# Fitting an antibody to a helical site on a DUF6455 protein

The helical surface of this DUF6455 domain-containing protein poses a mixed chemical problem. Acidic side chains, which are costly to remove from water, lie among tryptophans and small hydrophobic residues, which favor burial. An antibody has to accommodate both within one footprint.

Target sequence: MLDTRPNQPLGDEKEHYWLVQRMAQANGTDLVAAVDAGLLTQADWAGMVQRCRGCQWAEGCQRWLDRPVDALRETPEACVNHAWFAELQDWLRE

Starting antibody variable domains: VH: QVQLVQSGAEVKKPGSSVKVSCKASGGTFSNSVFHWVRQAPGQGLEYLGYINLIRDEINYNEKFKGRVTITADKSTSTAYMELSSLRSEDTAVYYCARPIRNKGGTVEQYWGQGTMVTVSS VL: DVVMTQSPLSLPVTLGQPASISCRSSQSLQYYDVLAFFYWFQQRPGQSPRRLIYKTSDRDSGVPDRFSGSGSGTDFTLKISRVEAEDVGVYYCMQSYQEPYTFGQGTKLEIK

Structure prediction before any mutation:
């Protein structure tokens, strides 16, 4: 009846593509500026999506993103792209 | 403010090398990507490669990958492009370009004035 | 290499009239999202190139709103709603989706 098994090995690519973008929006990482400045290539972007697909926290991520807040938030440590967002944010803060 | 000043015009013989400099002012030099582009007389733009100083990454257009070397010197805030084994078809204006994030959060792209390299026998 | 093909290569235009330049890539420049790796550049006579449009449709700082970009996948367009004398020059499309980055052949816009 109920499927209580843990997450699949890799999450849906399209779903996680949008989760990464929503996370960038929530934490204030300007992905367009990063691409524009040459800091984020297509290969890098694809890599962030693939890393997110391996995340075991996807349901928590969606709930966190769904909270109705109107202020930027720090990237949760549970986000597998936390280090990437930190790098991008450090550069963009200049 | 932000400025890219390139080295002066050069006349070279076939088979020799040229090293074009691009001195940057404004912004943080080591937090930048420098792009190199050339334009043969009366022709379009052609991409040569980039150096990303943030990630210590260099990429070359495969067309030139045996002959082009891109470097940077942080102590003088200068990017360099060296092209070896020059041929007459390498006659072109060589440009450097640098994206900079301005105070308003937008990224603007700055270009050097260009360096004419003439290869003649 | 991704080939970028512009049309037309020469574009004489009457002052105040619209102009349109097409660019077609040899492969899709899209990976599901709006992070399009596509740009338009302008080079006025005797000057260095200047970027006009990034992300397919976003204007760079200081670019007049008479310039607009559109497109997706493999087909992209730059439009000038009313051509002014200062718009004379050569226009290039460019992709940064796949290395090496490549430009179109250029479109020379001139006033007739």
């Amino acid at each position: 009846m109920l499927d209580t098994r843990p997450n699949q090995p890799l999450g849906d690519e399209k779903e996680h593509y949008w989760l990464v973008q929503r996370m960038a929006q929530a934490n204030g990482t300007d992905l367009v500026a990063a691409v524009d400045a040459g800091l984020l290539t297509q290969a890098d972007w694809a890599g962030m999506v693939q890393r997110c697909r391996g995340c075991q926290w996807a349901e928590g991520c969606q709930r966190w993103l769904d909270r109705p807040v109107d202020a930027l938030r720090e990237t949760p440590e549970a986000c597998v792209n936390h280090a990437w967002f930190a790098e991008l944010q450090d550069w963009l803060r200049e | 403010q932000v400025q890219l000043v390139q080295s002066g015009a050069e006349v070279k013989k076939p088979g020799s090398s040229v090293k074009v400099s691009c001195k940057a002012s404004g912004g943080t030099f080591s937090n930048s990507v420098f792009h190199w582009v050339r334009q043969a007389p009366g022709q379009g733009l052609e991409y040569l490669g980039y150096i990303n100083l943030i990630r210590d990454e260099i990429n070359y257009n495969e067309k030139f990958k045996g002959r082009v070397t891109i470097t940077a010197d942080k102590s003088t805030s200068t990017a360099y492009m060296e092209l070896s084994s020059l041929r007459s078809e390498d006659t072109a204006v060589y440009y450097c370009a640098r994206p900079i994030r301005n105070k308003g959060g937008t990224v603007e792209q700055y270009w050097g004035q260009g360096t004419m390299v003439t290869v003649s026998s | 290499d991704v080939v970028m093909t512009q049309s037309p290569l020469s574009l004489p235009v009457t002052l105040g009239q619209p102009a349109s330049i097409s660019c077609r890539s040899s492969q899709s420049l899209q990976y599901y999202d709006v992070l399009a790796f596509f740009y338009w550049f302008q080079q006025r006579p005797g000057q260095s190139p200047r970027r006009l449009i990034y992300k397919t449709s976003d204007r760079d700082s200081g670019v007049p709103d008479r310039f607009s970009g559109s497109g997706s996948g493999t087909d992209f367009t730059l439009k000038i709603s009313r051509v002014e004398a200062e718009d004379v020059g050569v226009y290039y499309c460019m992709q940064s989706y796949q290395e090496p980055y490549t430009f179109g052949q250029g479109t020379k816009l001139e006033i007739k």

Numbering runs sequentially along each chain. All structures and binding changes here are computed predictions, with no laboratory measurement behind them. Each variant is built on and compared with the current lead, initially the starting design.

## Light-chain Tyr97Leu

Tyr97Leu weakens predicted affinity for the target. In the current lead, this CDR-L3 tyrosine rests against target Gln42. The variant cannot be placed reliably on the target, so leucine's contacts are unknown, but a flat ring plausibly covers the glutamine better than a shorter, branched side chain does. Tyrosine stays.

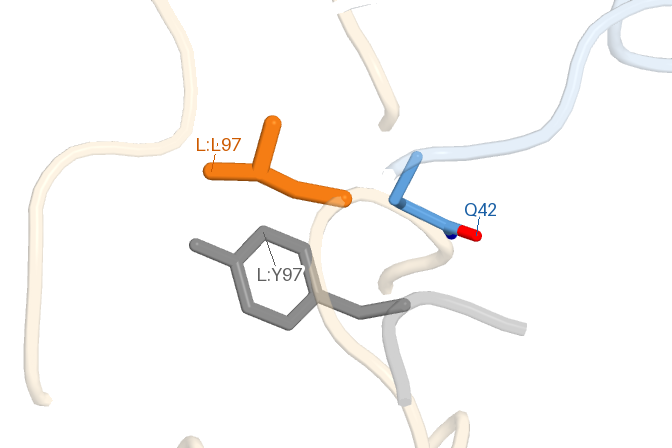
Light-chain Tyr97Leu beside target Gln42, with the old side chain gray, the new one orange and the target blue. Throughout, dashed lines are the polar contacts of just the one model drawn; only those that persist from model to model count as bonds in the text.

## Heavy-chain Val107Lys + light-chain Tyr32Arg

This variant is predicted to be a far worse binder and is dropped. Heavy-chain Val107 in CDR-H3 normally fits against target Ala33, Asp36 and Ala37, while light-chain Tyr32 in CDR-L1 touches target Glu13 and Tyr17. No dependable model of the new complex emerges. Nearby acids evidently do not guarantee that positive charges help, and lysine may be a poor match for the two alanines.

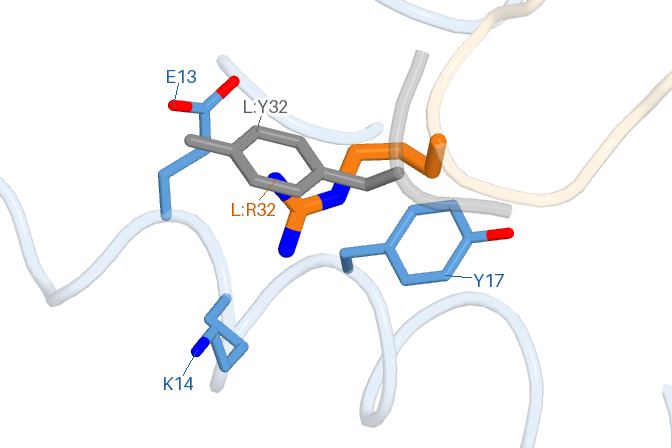
Light-chain Tyr32Arg with target Glu13, Lys14 and Tyr17.

## Heavy-chain Asn31Val + light-chain Tyr32Ala

Predicted affinity for this pair is essentially unaltered, so the current lead stands. Heavy-chain position 31 in CDR-H1 trades contact with target Glu94 for packing and a backbone hydrogen bond to target Trp91. Light-chain Ala32 still touches target Tyr17 but loses Glu13, and light-chain Val34 loses its backbone hydrogen bond to that tyrosine. Gains and losses may cancel.

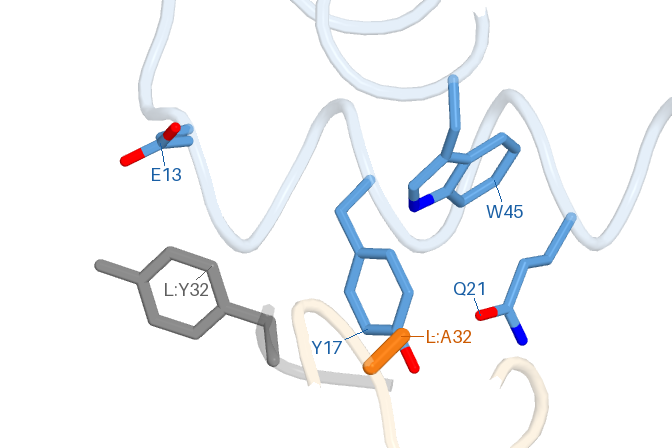
Light-chain Tyr32Ala with target Glu13, Tyr17, Gln21 and Trp45.

## Heavy-chain Asn52Asp + light-chain Tyr31Met

Computed binding goes down, and neither substitution is kept. Heavy-chain Asn52 in CDR-H2 hydrogen-bonds to the backbone of target Gly38. Light-chain Tyr31 hydrogen-bonds to target Glu13 and lies against Trp45, Ala46 and Val49. The variant's placement is uncertain, but aspartate lacks asparagine's hydrogen-bond donor and methionine lacks tyrosine's ring and hydroxyl, so either could be responsible.

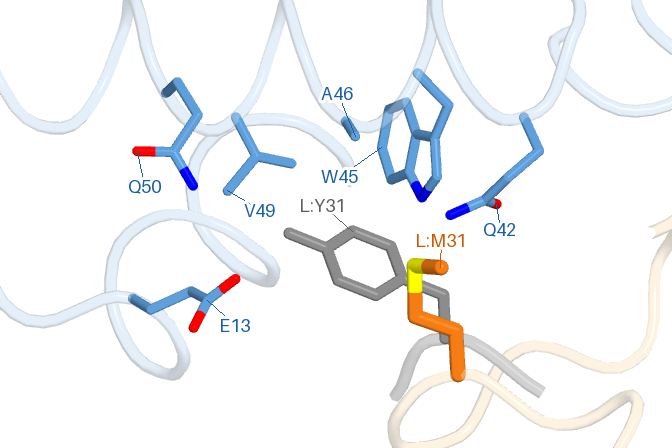
Light-chain Tyr31Met, overlaid on the earlier design's pose, near target Glu13, Trp45, Ala46 and Val49.

## Heavy-chain Ile54Trp + Arg55Pro

This mutant is expected to bind far less avidly than the current lead and is set aside. In CDR-H2, Ile54 nestles against target Leu39 and Trp91, while Arg55 forms a salt bridge with target Asp44 and a hydrogen bond to the Leu39 backbone. The new contacts cannot be assigned with confidence. Tryptophan may crowd the site, and proline removes the charge while restricting the loop's shape.

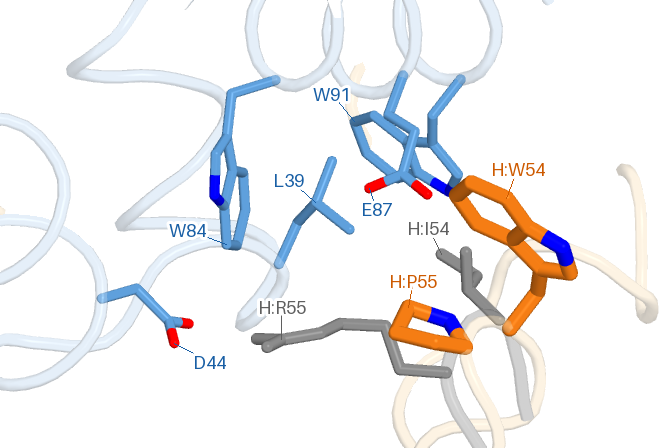
Heavy-chain Ile54Trp + Arg55Pro, overlaid on the earlier design's pose, near target Leu39, Asp44 and Trp91.

## Light-chain Val34Gln + Phe37Asp

With these substitutions, the modelled association deteriorates sharply, and both are discarded. Light-chain Val34 hydrogen-bonds through its backbone to target Tyr17, and light-chain Phe37 covers target Val35, Thr41 and Gln42. The variant has no trustworthy binding geometry. Glutamine could in principle keep a backbone bond, so suspicion falls on placing a carboxylate where a hydrophobic ring sits.

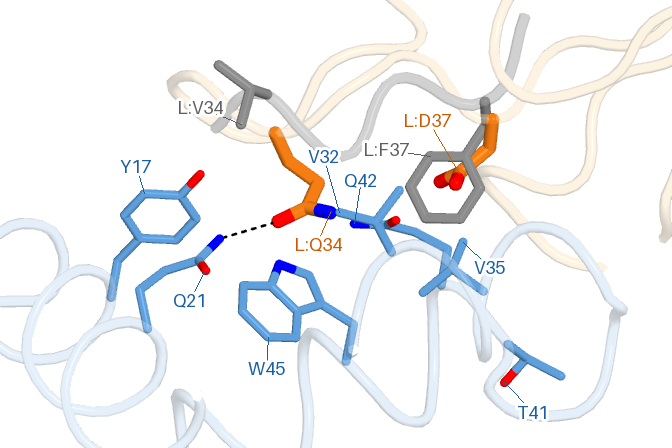
Light-chain Val34Gln + Phe37Asp with target Tyr17, Val35, Thr41 and Gln42.

## Heavy-chain Asn31Arg

Asn31Arg improves predicted affinity for the target. Where asparagine simply touches target Glu94, arginine forms a salt bridge with target Asp90 and a hydrogen bond to its backbone. A long, positive side chain appears to suit this acidic end of the target. The substitution is made alone, so it earns the credit, and the variant becomes the current lead.

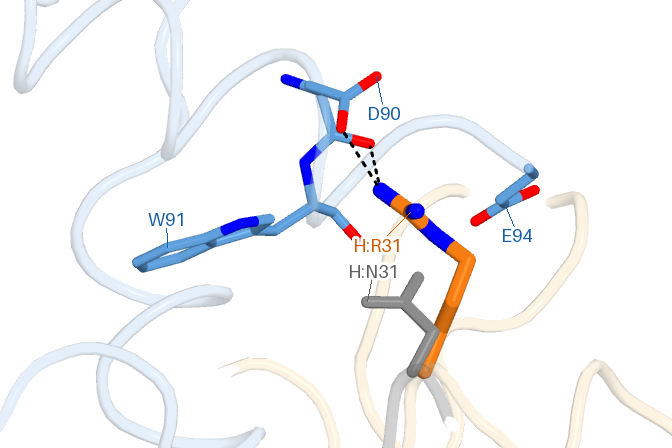
Heavy-chain Asn31Arg with target Asp90, Trp91 and Glu94.

## Heavy-chain Arg55Asn + light-chain Phe37Leu

The prediction here is a much worse binder, which is not carried forward. Heavy-chain Arg55 pairs with target Asp44 and leans on Trp91, and light-chain Phe37 still covers target Val35, Thr41 and Gln42. The replacements' contacts remain unresolved. Both side chains shrink, and losing the charge, the ring or both could explain the drop.

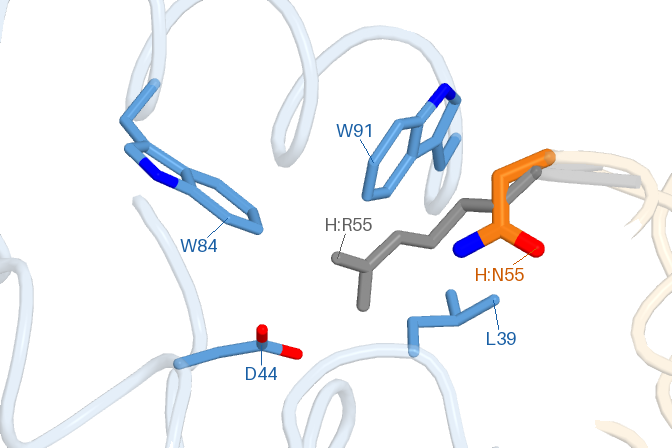
Heavy-chain Arg55Asn, overlaid on the earlier design's pose, near target Leu39, Asp44, Trp84 and Trp91.

## Heavy-chain Val107Met + light-chain Tyr31Leu

Predicted affinity is compromised, so the current lead remains. Heavy-chain Met107 keeps valine's contacts with target Ala33 and Asp36 but misses Ala37. Light-chain Leu31 only grazes target Glu13, Tyr17 and Trp45, whereas tyrosine hydrogen-bonds to Glu13 and sits against Tyr17, Trp45 and Ala46. Hydrophobicity alone seems insufficient without a matching shape.

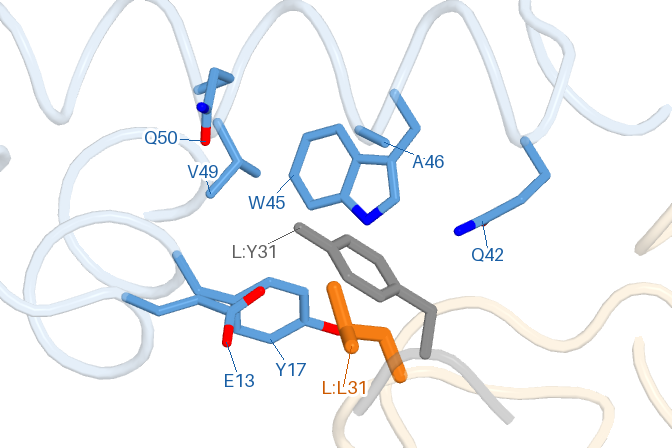
Light-chain Tyr31Leu with target Glu13, Tyr17, Trp45 and Ala46.

## Heavy-chain Arg101Lys + light-chain Phe37Tyr

Computed binding goes up, and both substitutions enter the current lead. Heavy-chain Lys101 gives up arginine's salt bridge to target Asp30 and contact with Ala33, but keeps the hydrogen bond to the Leu92 backbone and gains Trp91. Light-chain Tyr37 preserves the ring's packing and adds hydrogen bonds to the backbone of target Leu40, Thr41 and Gln42. Heavy-chain Arg31 also gains a salt bridge to target Glu94, so the benefit could come from either chain.

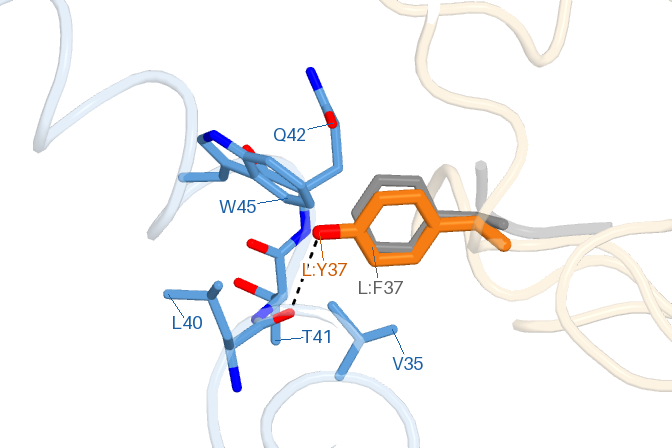
Light-chain Phe37Tyr with target Val35, Leu40, Thr41 and Gln42.

## Heavy-chain Thr28Phe + light-chain Tyr54Asn

This mutant is expected to bind less avidly than the current lead and is dropped. Heavy-chain Phe28 lies against target Glu94, which threonine hardly reaches, and light-chain framework position 54 touches target Asp36 with either side chain. Elsewhere, hydrogen bonds to target Asp36 and Tyr17 disappear while others to Glu13 form. These mixed changes do not clearly explain the loss.

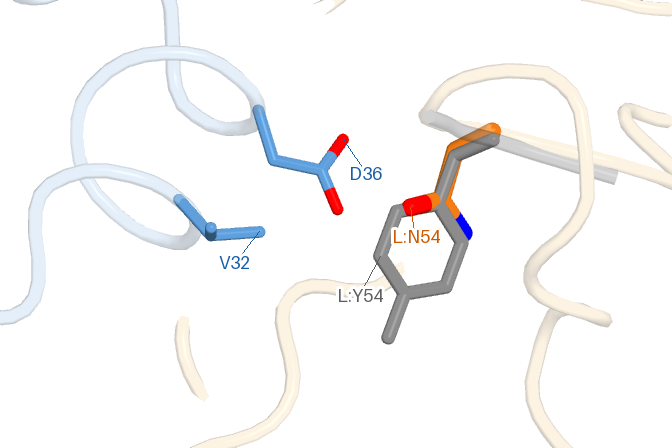
Light-chain Tyr54Asn with target Val32 and Asp36.

## Light-chain Tyr37Phe + Tyr39Lys

With this pair, the modelled association improves, giving a new current lead. Restoring light-chain Phe37 keeps packing against target Val35 and Gln42 but removes the Thr41 contact and the hydrogen bonds to the target backbone. Light-chain Tyr39 only brushes target Val35 and Asp36, and lysine makes no persistent contact. The contacts do not account for the gain, although longer-range attraction to target Asp36 is one possibility.

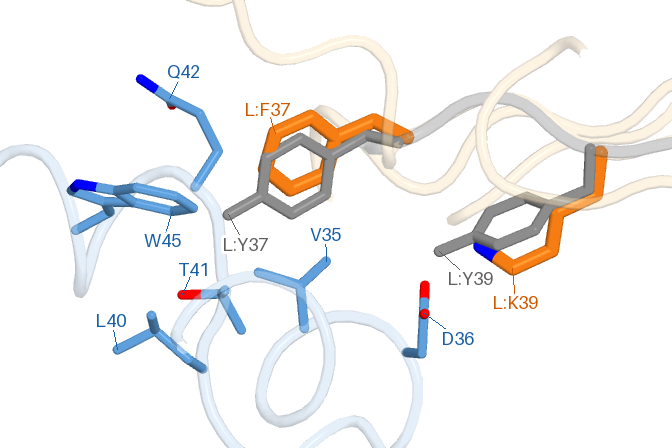
Light-chain Tyr37Phe + Tyr39Lys with target Val35, Asp36, Thr41 and Gln42.

## Light-chain Tyr32Phe

Tyr32Phe leaves predicted affinity about as it is, and tyrosine is retained. Phenylalanine loses the hydrogen bond to target Glu13 but rests against that residue and keeps the contacts with Lys14 and Tyr17. The hydroxyl seems to add little, perhaps because water serves the glutamate equally well.

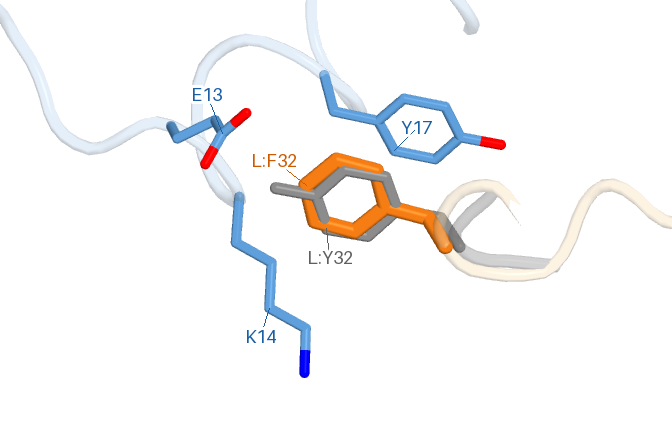
Light-chain Tyr32Phe with target Glu13, Lys14 and Tyr17.

## Light-chain Asp33Leu + Phe37Tyr

This variant is predicted to be a far poorer binder and is discarded. Light-chain Leu33 still touches target Trp18 but loses aspartate's hydrogen bond to Tyr17. Light-chain Tyr37 regains its bonds to the target backbone, while light-chain Tyr32 loses its bond to target Glu13. Since an earlier lead carries Tyr37, Asp33Leu is the likelier cause, though the tyrosine may behave differently beside light-chain Lys39.

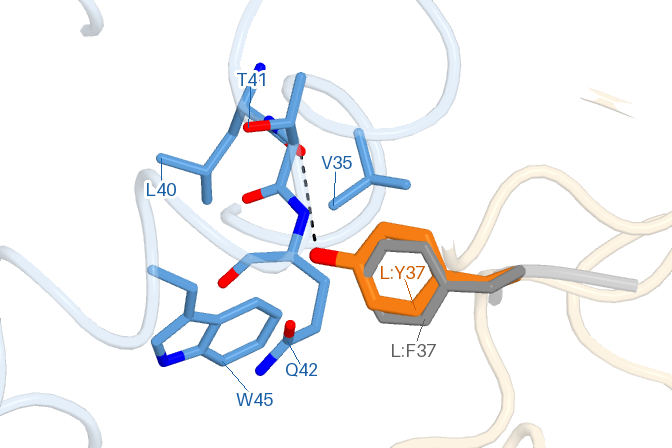
Light-chain Phe37Tyr with target Val35, Leu40, Thr41, Gln42 and Trp45.

## Light-chain Tyr54Arg

Predicted affinity for Tyr54Arg is effectively unaltered, so the current lead stands. Arginine replaces tyrosine's packing against target Asp36 with a salt bridge. The attraction may only just repay the lost packing and the cost of stripping water from both charges.

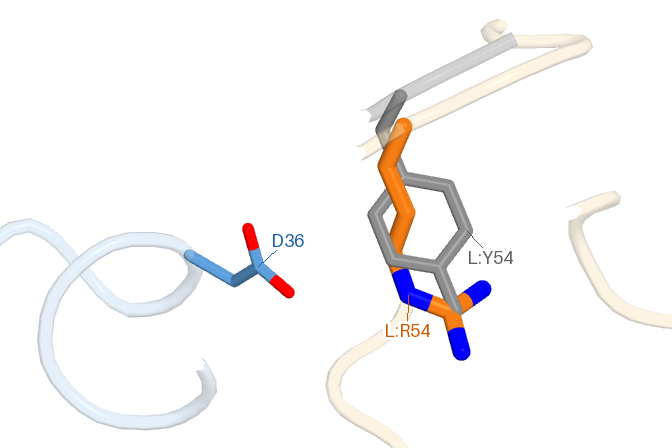
Light-chain Tyr54Arg with target Asp36.

## The resulting design

The best design is the lead formed by light-chain Tyr37Phe + Tyr39Lys. Its net changes from the start are heavy-chain Asn31Arg + Arg101Lys and light-chain Tyr39Lys. It is predicted to bind far better than the starting antibody, with a confidently modelled interface.

Final sequence: VH: QVQLVQSGAEVKKPGSSVKVSCKASGGTFSRSVFHWVRQAPGQGLEYLGYINLIRDEINYNEKFKGRVTITADKSTSTAYMELSSLRSEDTAVYYCARPIKNKGGTVEQYWGQGTMVTVSS VL: DVVMTQSPLSLPVTLGQPASISCRSSQSLQYYDVLAFFKWFQQRPGQSPRRLIYKTSDRDSGVPDRFSGSGSGTDFTLKISRVEAEDVGVYYCMQSYQEPYTFGQGTKLEIK

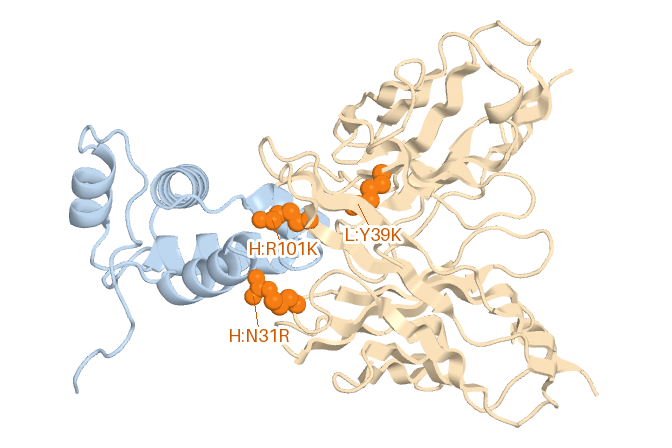
The whole final complex, with the target pale blue, the antibody pale orange and side chains that differ from the start as orange spheres.

## What this target wants from a binder

On the heavy chain, the predictions favor long, positive side chains around target Trp91. Arg31, the only gain isolated to one substitution, pairs with target Asp90. Arg55 pairs with target Glu87 in the final model, and Lys101 reaches the backbone of target Leu92. Branched hydrophobic residues complete the fit, with Ile54 against target Leu39 and Trp91, and Val107 against target Ala33 and Ala37.

On the light chain, they favor aromatic rings at positions 31, 37 and 97 around target Gln42, and Asp33 as a hydrogen-bond partner for target Tyr17. Lys39 is favored together with Phe37, for reasons that remain unclear. Position 32 tolerates phenylalanine, and position 54 tolerates arginine.

The predictions argue against replacing those three rings with aliphatic side chains, putting charge at heavy-chain 107 or light-chain 37, and removing heavy-chain Arg55, though most of this evidence comes from paired substitutions. An added hydrogen bond or salt bridge does not by itself ensure better predicted binding.